Target, a DUF488 domain-containing protein: MFKIKRVYDTPSKDDGFRVLVDRIWPRGLSKETARIDLWLREIAPSAGLRKWFGHDPAKWPTFKTRYEKELDSKSALIEELLTLEKNYGIVTLVYGARDTEHNNAVVLKEYLETRKKGRSLNNCSSH
Starting binder, a 65-residue minibinder: QLSIQEYFRRLFKLARRIGSEIAEEYFKERQALNDVSEAEAKRRLRAMLKYLEVLYRAKRAAENQ

This is the structural model for those sequences.
Amino acid sequence: MFKIKRVYDTPSKDDGFRVLVDRIWPRGLSKETARIDLWLREIAPSAGLRKWFGHDPAKWPTFKTRYEKELDSKSALIEELLTLEKNYGIVTLVYGARDTEHNNAVVLKEYLETRKKGRSLNNCSSH
Amino acid sequence: QLSIQEYFRRLFKLARRIGSEIAEEYFKERQALNDVSEAEAKRRLRAMLKYLEVLYRAKRAAENQ
Repeated sequence: MFKIKRVYDTPSKDDGFRVLVDRIWPRGLSKETARIDLWLREIAPSAGLRKWFGHDPAKWPTFKTRYEKELDSKSALIEELLTLEKNYGIVTLVYGARDTEHNNAVVLKEYLETRKKGRSLNNCSSH
Repeated sequence: QLSIQEYFRRLFKLARRIGSEIAEEYFKERQALNDVSEAEAKRRLRAMLKYLEVLYRAKRAAENQ
């Protein structure tokens, strides 16, 4: 199971394995306080894409599409996250953005869930 | 000379083939390397790759006994 959680929210044992998916470490948090099990910065949106997006909600549909395209070239990192989920049961994708609906972790969670289902279905004519 | 990302890809592939405990060790090492210089990271990754290759070959040899 994949969850998402803002890094500034209190860690819980129910978070399972906690993966930070941002390129930059969250300001004001120590490693002990953040309780990050893995900082997987390579999965984060490119610096150019993040700068272009600038947390602008009007750009969200384009950001989502462009970030999904970046993820298409990162299959090895996707397999790492899927293996973590298999081994630990729960993986929480941790992010720093204030906007809880329009951020990289939302896109990544959806991408991972589609890849889990699509390993048996997306190669079929179910759509 | 391999990049850090290429070392991670090769190590992860081997770790999965060996087993879940080794995959968990890979993820712990992956996290620990966030705190070291690039030169130190490459040195540790090269050592781990050599170790996992030996471990995998030993595992395959034992399965043939």

No binding has been measured here: the structures and the outcomes below are all computed.

The modelled site on the target combines one long helical face (L77, E79, E80, T83, L84, N87, Y88) with a loop (D37, L38, W39, L40), bordered by K31, R41 and E42 on other helices and by F17 on a strand. It offers greasy patches, acidic E42, E79 and E80, and basic K31 and R41.

The binder meets it with its first two helices. On helix 1, F12 rests against E79, E80 and T83. On helix 2, E24 lies against Y88, Y26 hydrogen-bonds to E80, and F27 covers E80 and L84. R30 forms salt bridges with E42 and E80 while lying along L38 and L40. Q31 and N34 both hydrogen-bond to the backbone of W39, and D35 pairs with K31. Each step below tests swaps on the parent sequence, the best design so far.

## Step 1: F12L

F12 sits on helix 1, its ring against target residues E79, E80 and T83. The swap keeps the position nonpolar but replaces the aromatic ring with a smaller, branched side chain.

The variant ranks far lower, and the parent sequence stays as it was. The model finds no placement it trusts for L12, so there are no new contacts to read, and the cause stays open.

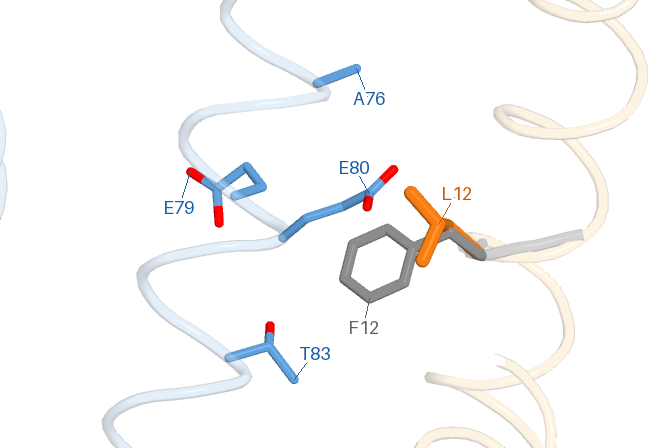
Close-up of F12L laid onto the earlier pose, with the old side chain in gray, the new one in orange and target residues A76, E79, E80 and T83 in blue. Only one of the repeated predictions is pictured each time, with dashes for its possible hydrogen bonds; the discussion ignores those that don't recur across predictions.

## Step 2: R30W

R30, on helix 2, does two jobs: its charge pairs with the target's E42 and E80, and its long chain lies along L38 and L40. Tryptophan is large and aromatic, but carries no charge.

Predicted affinity decreases sharply, so R30 remains. No reliable pose emerges for W30. A likely reason is that tryptophan cannot replace the salt bridges to the two acids.

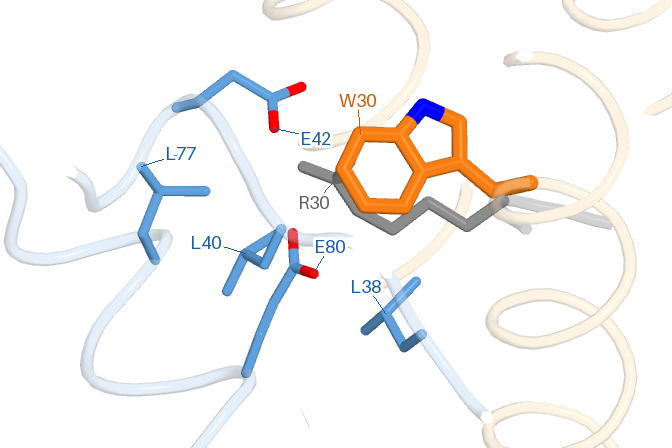
Close-up of R30W laid onto the earlier pose, near target residues L38, L40, E42, L77 and E80.

## Step 3: E24Y, F27H and N34H

Three helix 2 positions change together. E24 touches the target's Y88, F27 covers E80 and L84, and N34 hydrogen-bonds to the backbone of W39.

The combination is computed to be strongly unfavorable, and none of it is kept. The binding pose is uncertain at all three positions. Histidine is more polar than phenylalanine and may suit the greasy surface at L84 less well, but the three effects cannot be separated.

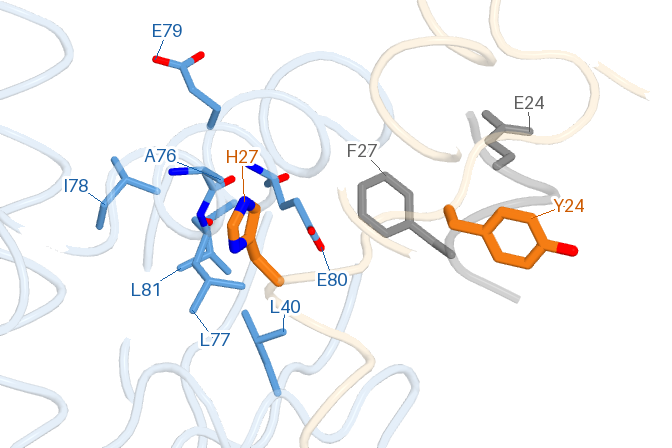
Close-up of E24Y and F27H laid onto the earlier pose, near target residues L77, E79, E80 and L81.

## Step 4: F8G, F12Y and Y26D

F8 only grazes the target's E42. F12 lies on E79, E80 and T83, while Y26 both contacts E80 and hydrogen-bonds to it. The swaps remove one side chain, add a hydroxyl to a second and turn a third into an acid.

The modelled interface deteriorates badly, and the parent sequence is unchanged. The prediction no longer supports a definite pose. D26 would put a negative charge near acidic E80, a plausible source of repulsion, though the other two swaps may contribute.

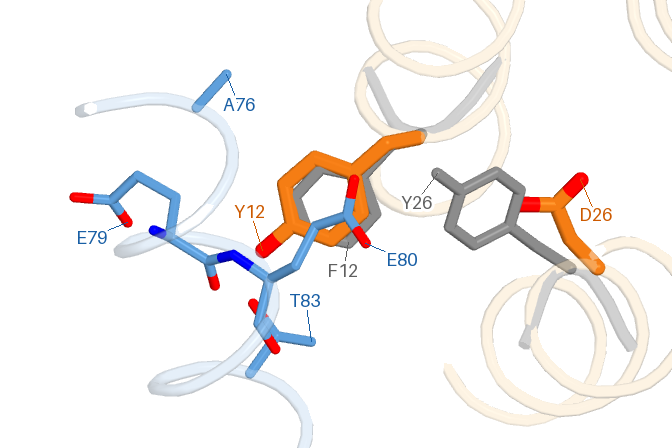
Close-up of F12Y and Y26D laid onto the earlier pose, near target residues A76, E79, E80 and T83.

## Step 5: D35E

D35, on helix 2, forms a salt bridge with the target's K31. Glutamate carries the same charge on a chain one carbon longer.

The variant ranks lower, a plain drop rather than a collapse, and D35 stays. E35 keeps the salt bridge and even lies more fully against K31, so the contacts do not explain the loss. The extra length may simply fit less well here.

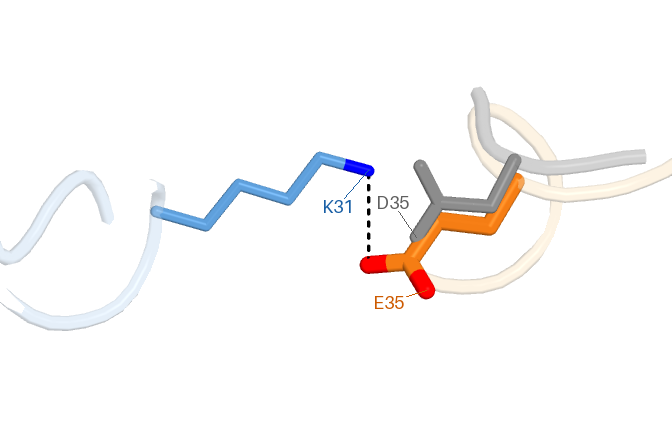
Close-up of D35E beside target residue K31.

## Step 6: F12L, E24L and F27K

Here F12L returns with two partners. In the parent sequence, F12 covers E79, E80 and T83, E24 touches Y88, and F27 covers E80 and L84.

Predicted affinity falls steeply, and all three original residues remain. Again the model is unsure how the variant would sit. Lysine gives up the aromatic surface that F27 lays against L84, which may hurt, but no single swap can be blamed.

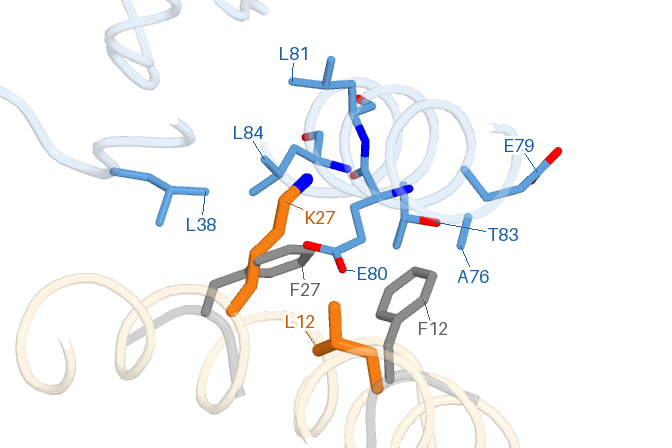
Close-up of F12L and F27K laid onto the earlier pose, near target residues E79, E80, T83 and L84.

## Step 7: R16Y

R16, on helix 1, makes only light contact with the target's E79 and T83. Tyrosine replaces its flexible, charged chain with a bulky ring.

This swap is computed to be highly unfavorable, and R16 is retained. Y16 has no dependable placement. Its rigid bulk may be hard to fit beside E79 and T83.

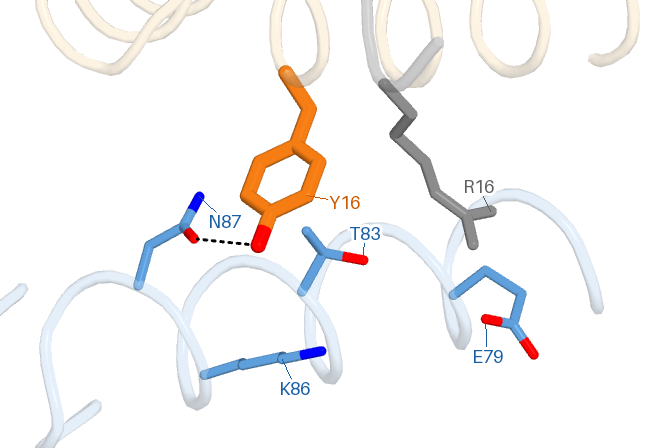
Close-up of R16Y near target residues E79, T83, K86 and N87.

## Step 8: R16Q, S20P and A58E

R16 again grazes E79 and T83. S20, on helix 2, just reaches N87, and A58, on helix 3, has no steady contact with the target.

The modelled interface improves, and all three swaps enter the parent sequence. Q16 now hydrogen-bonds to T83, P20 still only brushes N87, and E58 remains clear of the target. The new hydrogen bond may help, since glutamine is polar and compact enough to reach T83, but the trio was never split, so the credit cannot be divided.

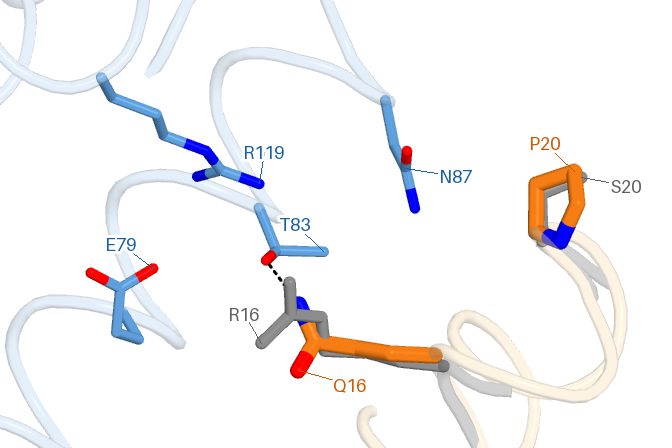
Close-up of R16Q and S20P near target residues E79, T83, N87 and R119.

## Step 9: N34Q

In the current parent, the side chain of N34 hydrogen-bonds to the backbone of W39 and also to R41. Glutamine has the same amide group on a longer chain.

The variant ranks far lower, and N34 stays. Q34 keeps the bond to W39 and gains contact with L38, but loses the one to R41, while R30 no longer lies against L40. The longer chain probably disturbs a closely fitted corner.

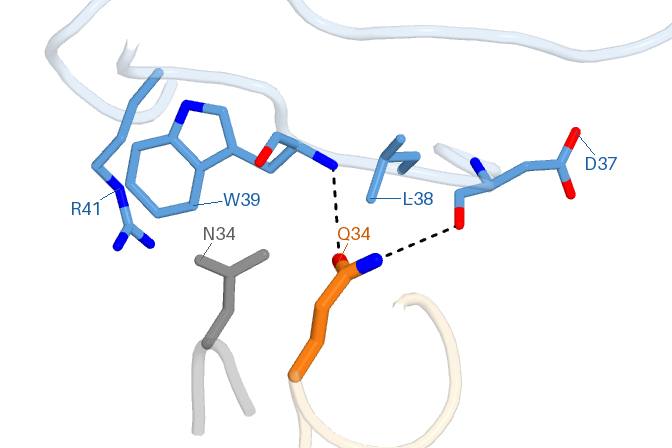
Close-up of N34Q near target residues D37, L38, W39 and R41.

## Step 10: R17V, R30N and Y56F

R17 and Y56 have no steady contact with the target. R30 does, pairing with E42 and E80 and lying along L38 and L40.

Together the swaps bring a large predicted loss, and none is carried forward. No trustworthy pose remains. Asparagine is short and uncharged, so N30 cannot form those salt bridges. That is the likeliest weakness, although the other two swaps are not ruled out.

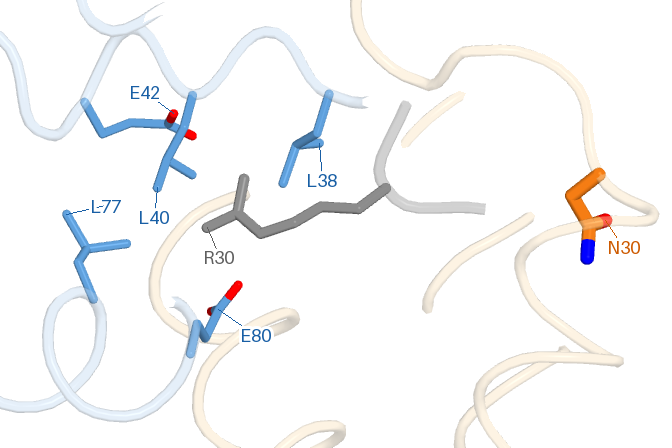
Close-up of R30N laid onto the earlier pose, near target residues L38, L40, E42, L77 and E80.

## Step 11: F8Y, F12M and R30K

F8 skims E42, F12 covers E79, E80 and T83, and R30 pairs with E42 and E80. Lysine would preserve the positive charge at position 30.

The set ranks far lower, and the parent sequence does not change. The pose is again unresolved. Since lysine is still positive, loss of charge is not the explanation, and without a settled pose the contacts offer no other.

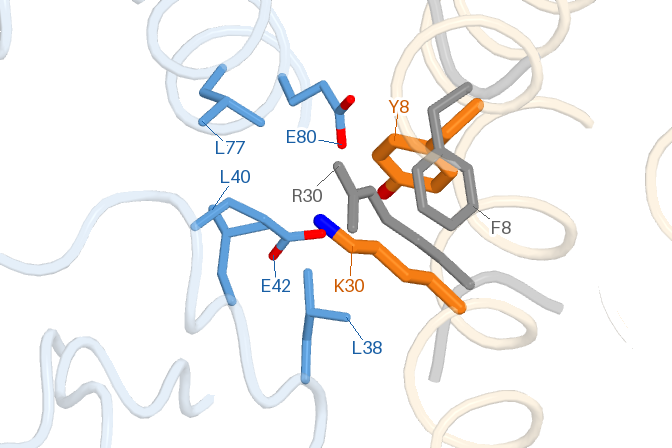
Close-up of F8Y and R30K laid onto the earlier pose, near target residues L38, L40, E42, L77 and E80.

## Step 12: A23I

A23, on helix 2, is small and only brushes the target's N87. Isoleucine adds a larger nonpolar side chain.

Predicted affinity increases, and I23 joins the parent sequence. It now lies against T83, and F27 gains contact with L38. The added greasy surface probably fills space that alanine left open.

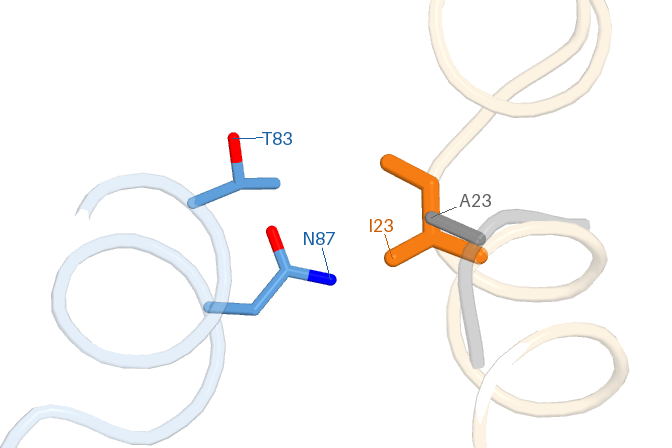
Close-up of A23I near target residues T83 and N87.

## Step 13: N34D

N34 hydrogen-bonds to the backbone of W39. Aspartate is nearly the same size but negatively charged, with basic K31 and R41 nearby.

The modelled interface deteriorates greatly, so N34 is kept. D34 does form salt bridges with K31 and R41, but its bond to W39 is gone. Q31 also drops its contact with L38 and its bond to W39, bonding to the backbone of D37 instead. The new charge pairs apparently do not repay the loss of the loop contacts.

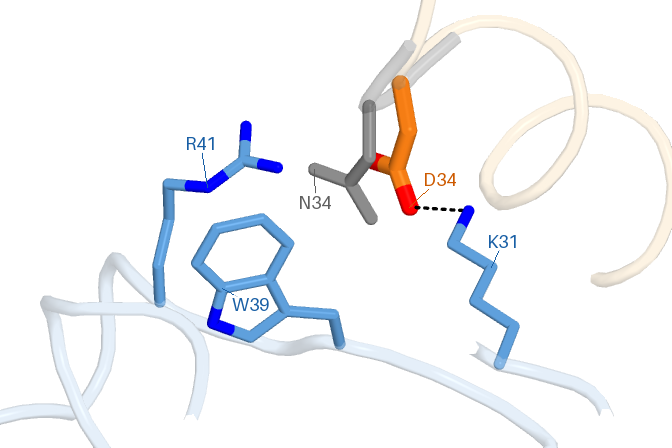
Close-up of N34D near target residues K31, W39 and R41.

## Step 14: F12L

The swap from the first step returns, now in a parent carrying Q16, P20, I23 and E58. F12 still covers E79, E80 and T83.

This time the variant ranks higher, and L12 is carried forward. Leucine touches the same three residues as phenylalanine did, so the contacts do not explain the gain. The reversal suggests that the altered surroundings matter, without showing which change is responsible.

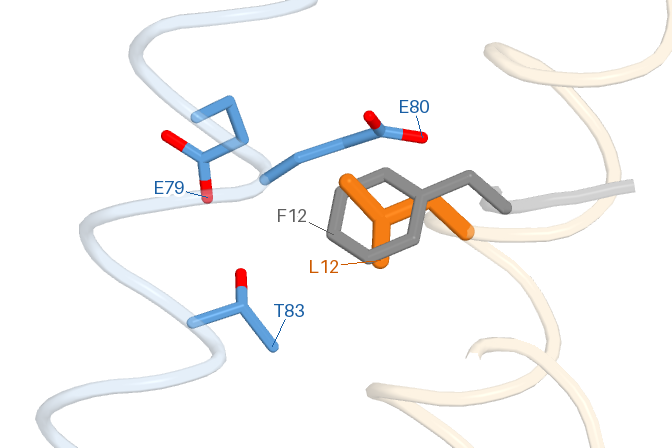
Close-up of F12L near target residues E79, E80 and T83.

## Step 15: R9W, Q16E and F27H

R9 has no steady contact with the target. Q16 hydrogen-bonds to E79 and T83, and F27 covers L38, E80 and L84.

The trio is computed to be very unfavorable, and the parent sequence stands. The model commits to no pose. E16 would bring a negative charge up to acidic E79, which may repel it, but H27 and W9 could also be at fault.

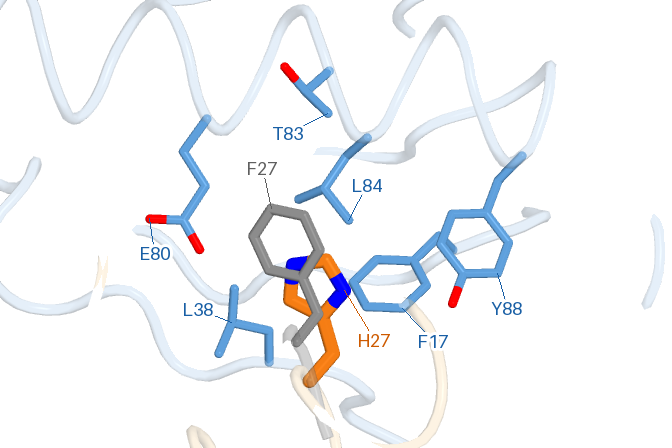
Close-up of F27H near target residues F17, L38, E80, T83, L84 and Y88.

## Step 16: L12M

L12 lies against E79, E80 and T83. Methionine is also nonpolar, but its chain is longer, unbranched and more flexible.

Predicted affinity decreases, though without a collapse, and L12 remains. M12 keeps its contact with T83 but loses those with E79 and E80, perhaps because the floppier chain covers the helix less steadily.

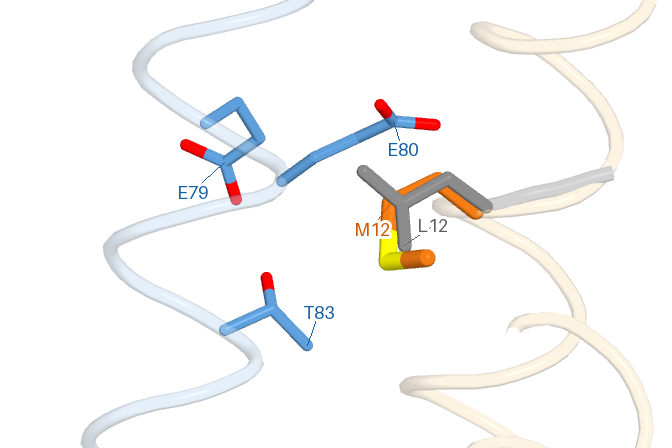
Close-up of L12M near target residues E79, E80 and T83.

## The final design

The best design carries F12L, R16Q, S20P, A23I and A58E. It ranks far higher than the starting binder, and its modelled interface is confident.

Final binder: QLSIQEYFRRLLKLAQRIGPEIIEEYFKERQALNDVSEAEAKRRLRAMLKYLEVLYREKRAAENQ

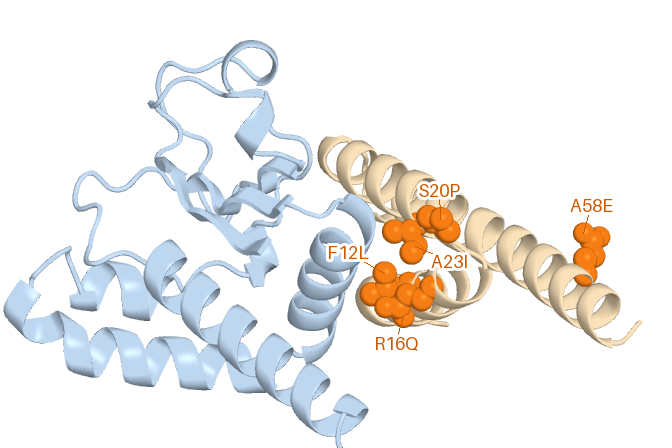
The whole final complex, with the target in pale blue, the binder in pale orange and the side chains that differ from the start as orange spheres.

## What this target wants from a binder

The predictions favor a nonpolar strip facing the target's helix and loop. Position 23 gains from isoleucine against T83. Position 27 is best left as phenylalanine over L38, E80 and L84; histidine and lysine appear only in failing combinations, so the case against them is suggestive. Position 12 favors leucine, but only in the later background, where methionine is weaker.

Beside E79 and T83, position 16 seems to want a compact, neutral, polar side chain. Glutamine arrives in a successful trio, tyrosine fails alone, and glutamate fails in company.

Around the loop, the predictions favor keeping what is there. Arginine at 30 answers E42 and E80, and tryptophan alone is a poor substitute; asparagine and lysine fail only in company. Asparagine at 34 holds the backbone of W39, and neither a longer amide nor an acid replaces it. Aspartate at 35 suits K31 better than glutamate does. Q31, never varied, also supports the loop.

Y26 contacts E80, where an added acid looks risky, though that was tested only alongside other swaps. E24 touches Y88, and its replacements were never tried alone. The effects of P20 and E58 also remain unseparated. The broader lesson is to match charge and size together, and to retest a swap when its surroundings change.